# Tuning an antibody against a transcriptional regulator

The starting design was an antibody Fv, a pair of heavy and light variable domains, modelled against a transcriptional regulator.

Target sequence: MTDETLEEACRALEQQYDAESDSVEGLEERRPADETVTTQETVFGALANDHRVRILEALRDGELCACELQVVLEAPQSTVATHLRTLRDAGLVKTRKKGKWTYYRIADTAVFELLDVAAVVETPTE

Starting design: VH: EVQLVESGGGLVQPGGSLRLSCAASGFTISDYEIHWVRQAPGKGLEWVASIDIDGGFTSYADSVKGRFTISADTSKNTAYLQMNSLRAEDTAVYYCAREPDYDDDKIIRDPVMAYWGQGTLVTVSS VL: DIQMTQSPSSLSASVGDRVTITCRASQSISSYLAWYQQKPGKAPKLLIYSASSLQSGVPSRFSGSRSGTDFTLTISSLQPEDFATYYCQQGLVDPLTFGQGTKVEIK

This is the structural model for those sequences.
Amino acid sequence: MTDETLEEACRALEQQYDAESDSVEGLEERRPADETVTTQETVFGALANDHRVRILEALRDGELCACELQVVLEAPQSTVATHLRTLRDAGLVKTRKKGKWTYYRIADTAVFELLDVAAVVETPTE
Amino acid sequence: EVQLVESGGGLVQPGGSLRLSCAASGFTISDYEIHWVRQAPGKGLEWVASIDIDGGFTSYADSVKGRFTISADTSKNTAYLQMNSLRAEDTAVYYCAREPDYDDDKIIRDPVMAYWGQGTLVTVSS
Amino acid sequence: DIQMTQSPSSLSASVGDRVTITCRASQSISSYLAWYQQKPGKAPKLLIYSASSLQSGVPSRFSGSRSGTDFTLTISSLQPEDFATYYCQQGLVDPLTFGQGTKVEIK
């Protein structure tokens, strides 16, 4: 559809709503809460990265330190540290300190559910 | 000698508030994860909350989220459980507990409770 | 949340008996399973962590094992001081959850 054709369709749709209800009030009620969208964006943004997903999958079986995650990711310390900070700031992992060592763990069972559901979504194989 | 001493329990009406204290000695409270665990009369154990002061994280059981707040004052070497909007089902003995000793040669990764206080009774009744 | 189901709820046994208590997790918890002993009027005492590791000061007659999501506490030869209630606890993810407990009584 061209932009001009889209504008014509939108004008026709507005006239249809006006004739039936004098307003588009039903559509306005479909607006999500800003807080809900902000929370969803934060979580999905933190998950939208290959390394961060690999970190979360590695943590399914218990906590790991940053050194162990370097091995899992085959990535430098600075890369792992950056991703761990992003995951922690989004509330997806928690830290625990044991002496000199900082260990990371999954923060909530909801994280397991997010990963599981994402894995079964059919994506294009191209 | 590691010791944990709870105080602040008592009788309170539904909707009331109490603050429990867990005074620690023999260790620095910011070095170890601290838990609150409760046990209703004649019932089993229920985990309530945890704090990792150095890690900067707290966590709560679903049954107490939004009503209870775990905190600590490192200058007093004491952890706290602030309990608001109390209900009859909050009636229990409340224990504070600490994770096991650690050293660089032996790291226990489990969030387990090796040291326990004597408990303080909270009764929520009209 | 991960539910922990203990079996049996109670048992009667004699001094010298081999006692077995089981705990099943509602999903995989790896080896993040602890066992506690509690006597009436006392705080719990940690016996086993990481499914099979014996806590310092705990007698060697206590042992733990794992098969998938099933965990077992075994007392090889029951002693008079072992009559108590036993709890399992998962430590993989918050909220930390306990089993409902198993009371071991004298026959």

The heavy chain lay along a basic stretch of the target, from Lys94 to Lys100, and met it with several acidic side chains. The light chain covered the region around target Asp61 and a neighbouring patch from Arg105 to Phe112.

Every structure and outcome here came from computation, and no affinity was measured. Numbering runs sequentially along each chain, and antibody residues are marked heavy or light.

## Round 1: heavy S59Q, light S30H

Heavy Ser59, which grazed target Lys94, became glutamine. Light Ser30, which rested against target Asp61 and hydrogen-bonded to its backbone, became histidine. Computed binding went down. The variant could not be placed reliably, leaving the cause unclear, and the start remained the working design.

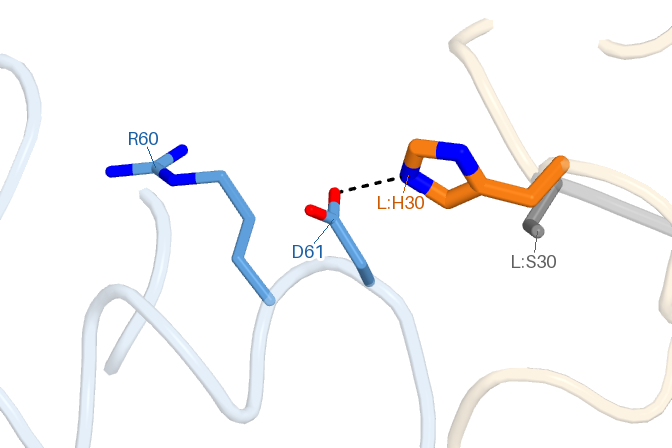
Light S30H near target Arg60 and Asp61, with the old side chain gray, the new one orange and target residues blue. Only one of the repeated predictions is pictured each time, with dashes for its possible hydrogen bonds; the text goes by what most predictions agree on, which may be fewer bonds.

## Round 2: heavy F57E and Y102W, light L92Q

Before these substitutions, heavy Phe57 lay against target Arg88, Lys94 and Thr95, heavy Tyr102 against target Lys98 and Gly99, and light Leu92 against target Asp61 and Phe112. Predicted affinity was essentially unchanged, and none was kept.

Heavy Glu57 formed a salt bridge with target Arg88 and hydrogen-bonded to Thr95, while heavy Trp102 preserved the tyrosine's packing. Light Gln92 traded its contacts for a hydrogen bond to the target Arg60 backbone. Polar gains may have offset lost packing.

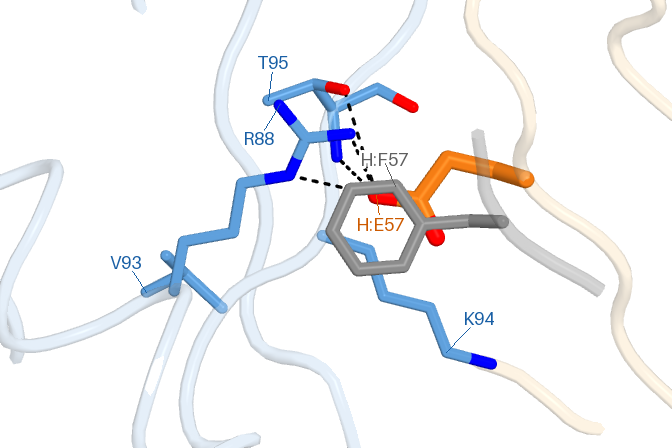
Heavy F57E beside target Arg88, Lys94 and Thr95.

## Round 3: heavy D104G, light S30F and L92S

Glycine replaced heavy Asp104, the salt-bridge partner of target Lys100. Light Ser30 and Leu92, both touching target Asp61, became phenylalanine and serine. The predicted effect was strongly negative. No dependable pose emerged, though removing a charge pair and a hydrophobic side chain could both have contributed.

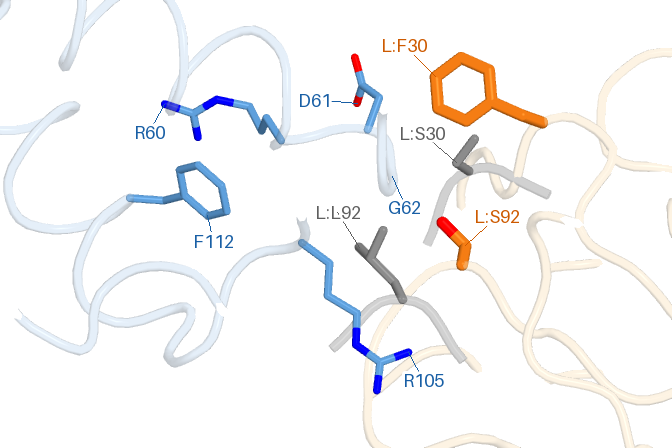
Light L92S and S30F around target Asp61, Arg105 and Phe112.

## Round 4: heavy D54Y, T58D and S59E

These substitutions involved marginal contacts: heavy Asp54 brushed target Lys97, and heavy Thr58 and Ser59 brushed target Lys94. Computed binding held about level, so the working design stayed.

Heavy Tyr54 leaned on target Lys97, heavy Glu59 paired with target Lys94, and heavy Asp58 found no lasting partner. Surface salt bridges often barely repay the cost of displacing water, which may explain the tie.

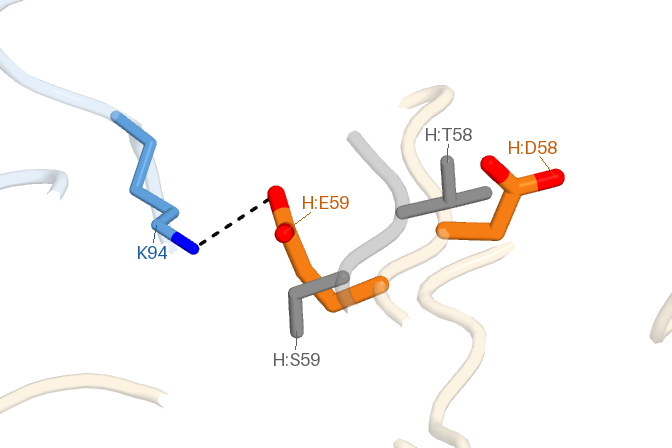
Heavy S59E and T58D beside target Lys94.

## Round 5: heavy R109N, light Y32L and G91W

Heavy Arg109 had formed a salt bridge with target Glu68 and hydrogen bonds with Glu63 and Arg96. Light Tyr32 had bonded to the target Glu63 backbone, and the light Gly91 backbone to target Arg105. With asparagine, leucine and tryptophan in their places, the modelled interaction got much weaker. There was no trustworthy pose, perhaps because so much polar bonding was disturbed together.

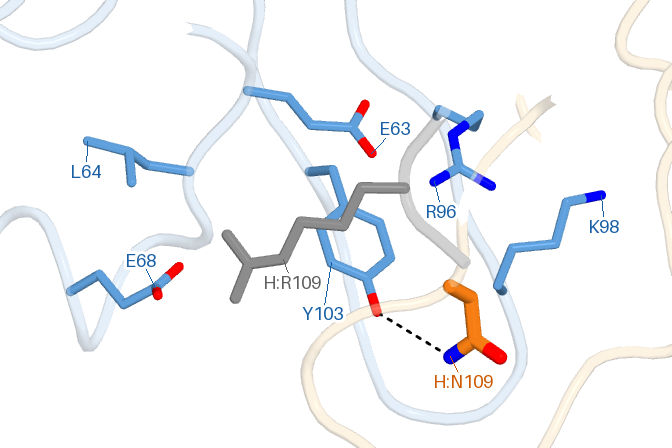
Heavy R109N among target Glu63, Glu68 and Arg96.

## Round 6: light Q27K and S30M

Light Gln27, just within reach of target Phe112, became lysine, and light Ser30 on target Asp61 became methionine. Predicted affinity was far lower. The complex was too uncertain to show which substitution mattered.

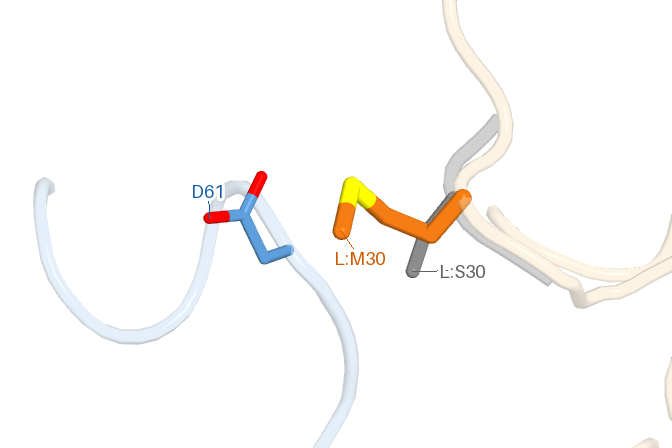
Light S30M next to target Asp61.

## Round 7: heavy R109Y, light S30R

Tyrosine replaced heavy Arg109, the partner of target Glu68, while arginine replaced light Ser30 beside target Asp61. Computed binding went down sharply, and no convincing pose remained. Losing the positive charge facing target Glu68 was a plausible cause, although this round could not separate the substitutions.

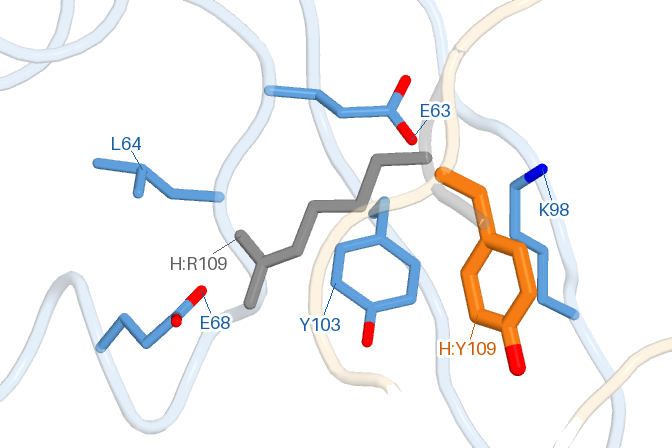
Heavy R109Y laid onto the earlier pose, near target Glu63, Glu68 and Tyr103.

## Round 8: light S30Y and D94E

Light Ser30 on target Asp61 became tyrosine, and light Asp94, which bridged target Lys94 and Arg105, lengthened to glutamate. This variant was expected to be a much weaker binder. Its placement was unresolved. Even a substitution that preserves charge can misalign salt bridges, but the tyrosine could equally have been responsible.

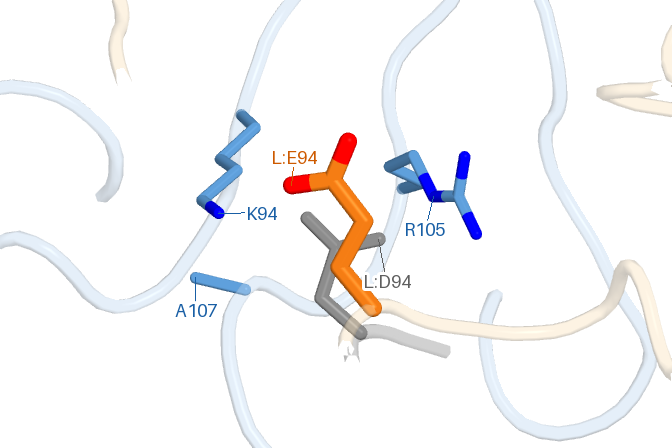
Light D94E laid onto the earlier pose, near target Lys94 and Arg105.

## Round 9: light S30Y and Y32F

Light Ser30 and Tyr32, hydrogen-bonded to the backbones of target Asp61 and Glu63 respectively, became tyrosine and phenylalanine. The modelled interaction weakened greatly, leaving no reliable structure. Phenylalanine lacks a hydroxyl and tyrosine holds its own much farther out than serine, so the pair may have matched this target loop poorly.

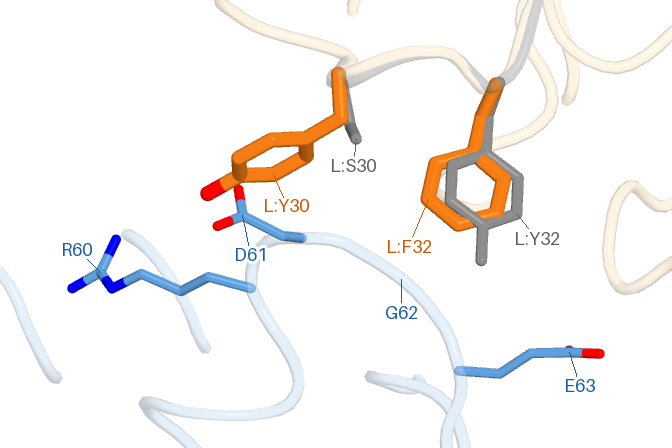
Light Y32F and S30Y laid onto the earlier pose, along target Arg60 to Glu63.

## Round 10: heavy I107V and I108N

Heavy Ile107, nestled against target Lys98 and Tyr103, shrank to valine. Heavy Ile108, whose backbone bonded to target Lys98, became asparagine. The predicted effect was negative.

Heavy Val107 reached only target Tyr103, and heavy Asn108 lost the backbone bond. The links from heavy Asp52 to target Lys97 and from light Asp94 to target Arg105 also disappeared. The isoleucines probably helped seat their loop against target Lys98.

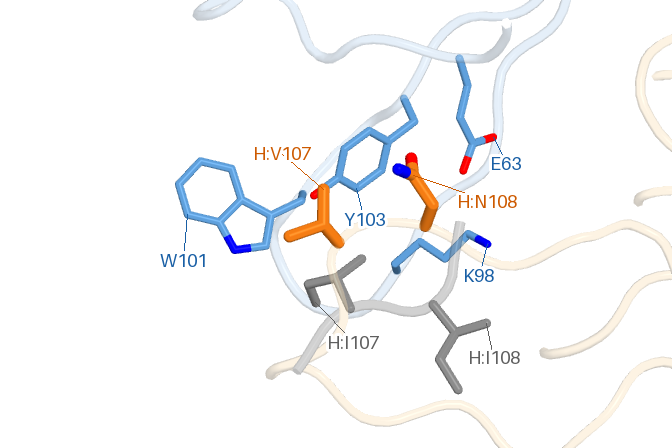
Heavy I107V and I108N near target Glu63, Lys98 and Tyr103.

## Round 11: heavy S59W, light S30E and V93L

Tryptophan replaced heavy Ser59 near target Lys94, and glutamate replaced light Ser30 on target Asp61. Leucine replaced light Val93, which sat among target Ile106, Asp108, Thr109 and Phe112. Predicted affinity was much lower. Without a credible pose, repulsion from target Asp61 and crowding around the leucine were only possibilities.

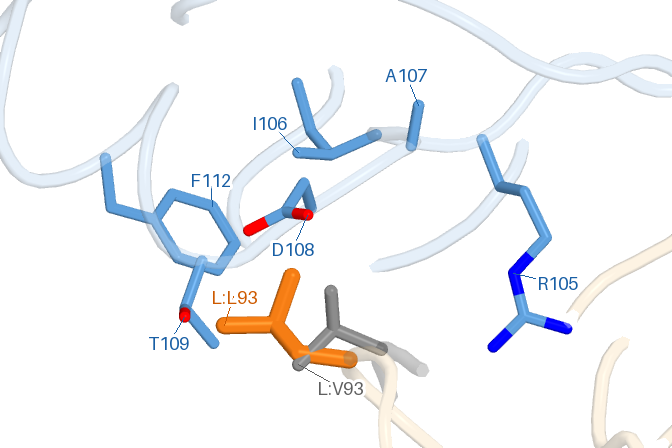
Light V93L laid onto the earlier pose, among target Ile106, Asp108, Thr109 and Phe112.

## Round 12: heavy Y102R and R109N

Heavy Tyr102, lying on target Lys98 and Gly99, became arginine, and heavy Arg109, engaging target Glu63 and Glu68, became asparagine. Computed binding fell.

Heavy Arg102 only skimmed target Lys97. Heavy Asn109 made backbone bonds to target Arg96 and Lys98 but held neither glutamate. Elsewhere, backbone bonds appeared while salt bridges to target Lys98 and Arg105 vanished. Moving a positive charge from an acidic neighbourhood to a basic one likely hurt.

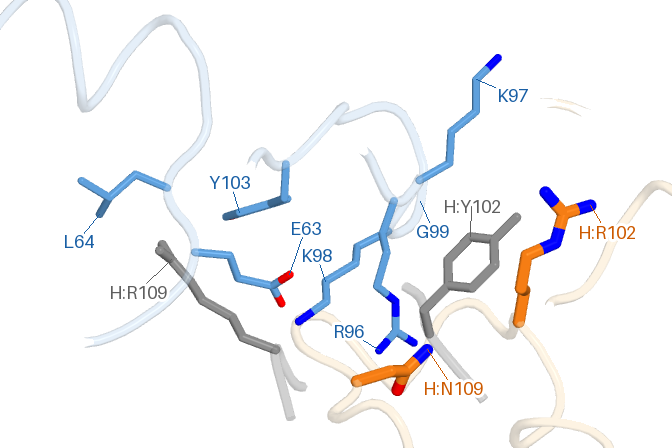
Heavy R109N and Y102R near target Glu63 and Arg96 to Gly99.

## Round 13: heavy P111I, light S30R

Heavy Pro111, resting on target Arg96, became isoleucine, and light Ser30 on target Asp61 became arginine. Predicted affinity was higher, and this became the working design.

Heavy Ile111 pressed against target Arg105, and light Arg30 against target Asp61. Light Tyr32 gained a bond to the target Asp61 backbone, and light Ile2 and Asp94 reached target Thr109. Meanwhile, heavy Glu33, Asp52 and Glu99 lost polar links to target Arg96, Lys97 and Lys98.

Arginine plausibly suited the acidic loop, suggesting that round 7 had suffered from losing heavy Arg109. Neither substitution was tested alone, however.

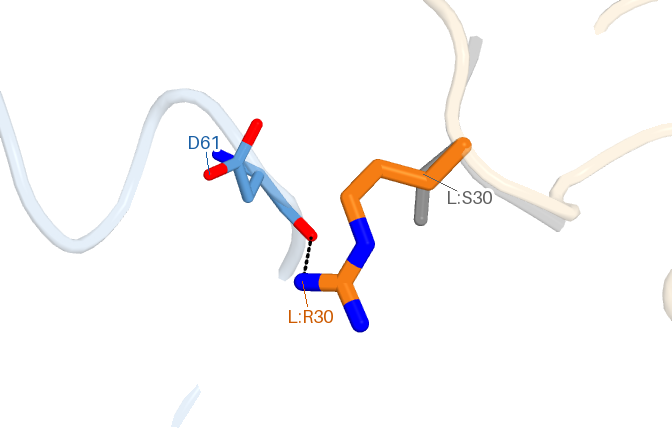
Light S30R beside target Asp61.

## Round 14: heavy D52N, P100T and V112L

Heavy Asp52, now only faintly touching target Thr95 and Arg96, became asparagine. Heavy Pro100 and Val112, neither in sustained contact with the target, became threonine and leucine. The modelled interaction got stronger, and all three joined the working design.

Heavy Asn52 hydrogen-bonded to the target Thr95 backbone, possibly because its amide can donate a hydrogen bond. The other two stayed off the target but may have adjusted their loop, where heavy Tyr102 regained contact with target Gly99 and heavy Arg109 its backbone bond to target Arg96. The credit belonged to the set.

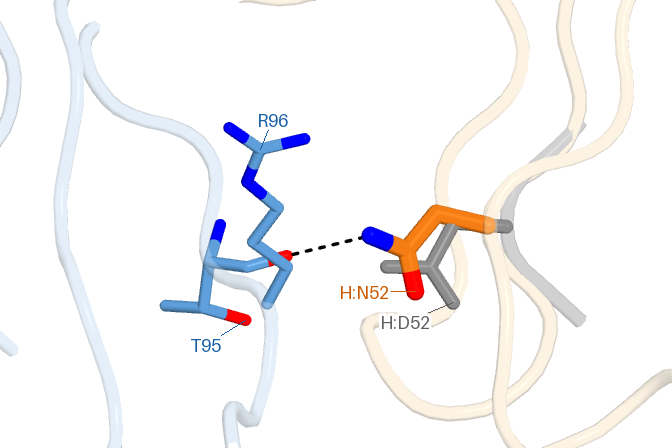
Heavy D52N beside target Thr95 and Arg96.

## Round 15: heavy I107F and I111Y

Aromatic rings replaced heavy Ile107, on target Tyr103, and heavy Ile111, on target Arg105. Computed binding dropped steeply.

Heavy Phe107 scarcely reached target Tyr103, whereas heavy Tyr111 touched target Arg96 and hydrogen-bonded to Arg105. Those contacts did not explain so large a loss, though the rings may have strained the loop.

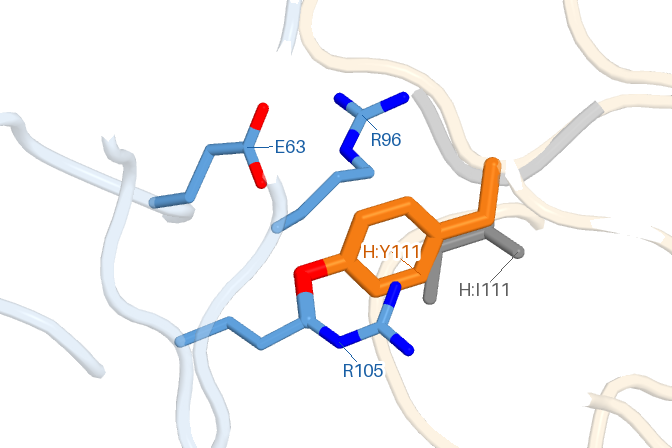
Heavy I111Y among target Glu63, Arg96 and Arg105.

## Round 16: light V93Y and D94M

Light Val93, in the patch between target Ile106 and Phe112, became tyrosine. Light Asp94, paired with target Lys94 and backbone-bonded to Thr109, became methionine. The predicted effect was large and negative.

Light Tyr93 reached target Arg60 but lost Ile106 and Asp108, and light Met94 made only glancing contacts. The heavy chain gained bonds to target Lys94 and Thr95 while losing backbone bonds to Arg96. Added bulk and lost charge may together have shifted the antibody.

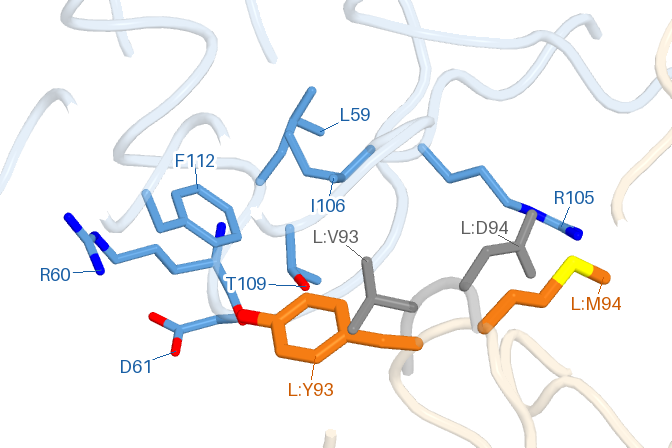
Light V93Y and D94M near target Arg60, Arg105, Thr109 and Phe112.

## Round 17: heavy R109E and I111F

Heavy Arg109, still engaging target Glu63 and Glu68, became glutamate, and heavy Ile111 on target Arg105 became phenylalanine. The result was expected to be a far weaker binder. No pose could be trusted, but placing an acid beside the target's glutamates probably introduced repulsion.

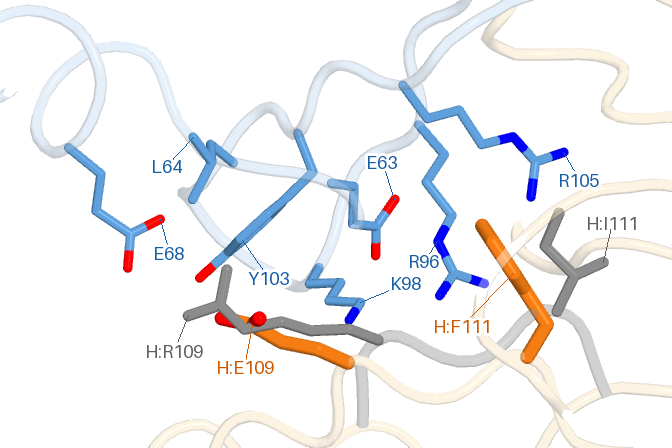
Heavy R109E and I111F near target Glu63, Glu68 and Arg105.

## The final design

The best design came from round 14 and carried heavy D52N, P100T, P111I and V112L with light S30R.

Final sequence: VH: EVQLVESGGGLVQPGGSLRLSCAASGFTISDYEIHWVRQAPGKGLEWVASINIDGGFTSYADSVKGRFTISADTSKNTAYLQMNSLRAEDTAVYYCARETDYDDDKIIRDILMAYWGQGTLVTVSS VL: DIQMTQSPSSLSASVGDRVTITCRASQSIRSYLAWYQQKPGKAPKLLIYSASSLQSGVPSRFSGSRSGTDFTLTISSLQPEDFATYYCQQGLVDPLTFGQGTKVEIK

Its predicted affinity was far higher than the start's, with moderate confidence in the interface. In this model, light Arg30 formed a salt bridge with target Asp61, and heavy Glu33 and Glu99 had new partners in target Arg105 and Arg96.

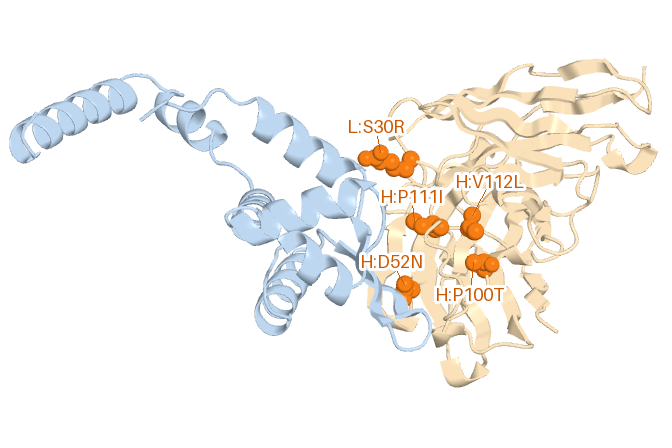
The final complex, with the target pale blue, the antibody pale orange and side chains that differ from the start as orange spheres.

## What this target wants from a binder

The predictions favored charges matched to each patch. Arginines at heavy 109 and light 30 faced target Glu68 and Asp61, while acids at heavy 33, heavy 99 and light 94 faced the basic strands. Light Tyr32 and heavy Asn52 supplied hydrogen bonds to the target's backbone.

For packing, they favored isoleucines at heavy 107 and 111 against target Tyr103 and Arg105, and light Leu92 and Val93 by target Phe112. Heavy positions 54, 57 to 59 and 102 appeared more tolerant, and glutamine at light 92 was accepted in one combination.

The models argued against replacing heavy Arg109, removing the charge at light 94, or putting aromatic rings at heavy 107, heavy 111 or light 93. At light 30, every replacement tried except arginine appeared only in variants with lower predicted affinity. Because substitutions always came in groups, each of these preferences remains an inference.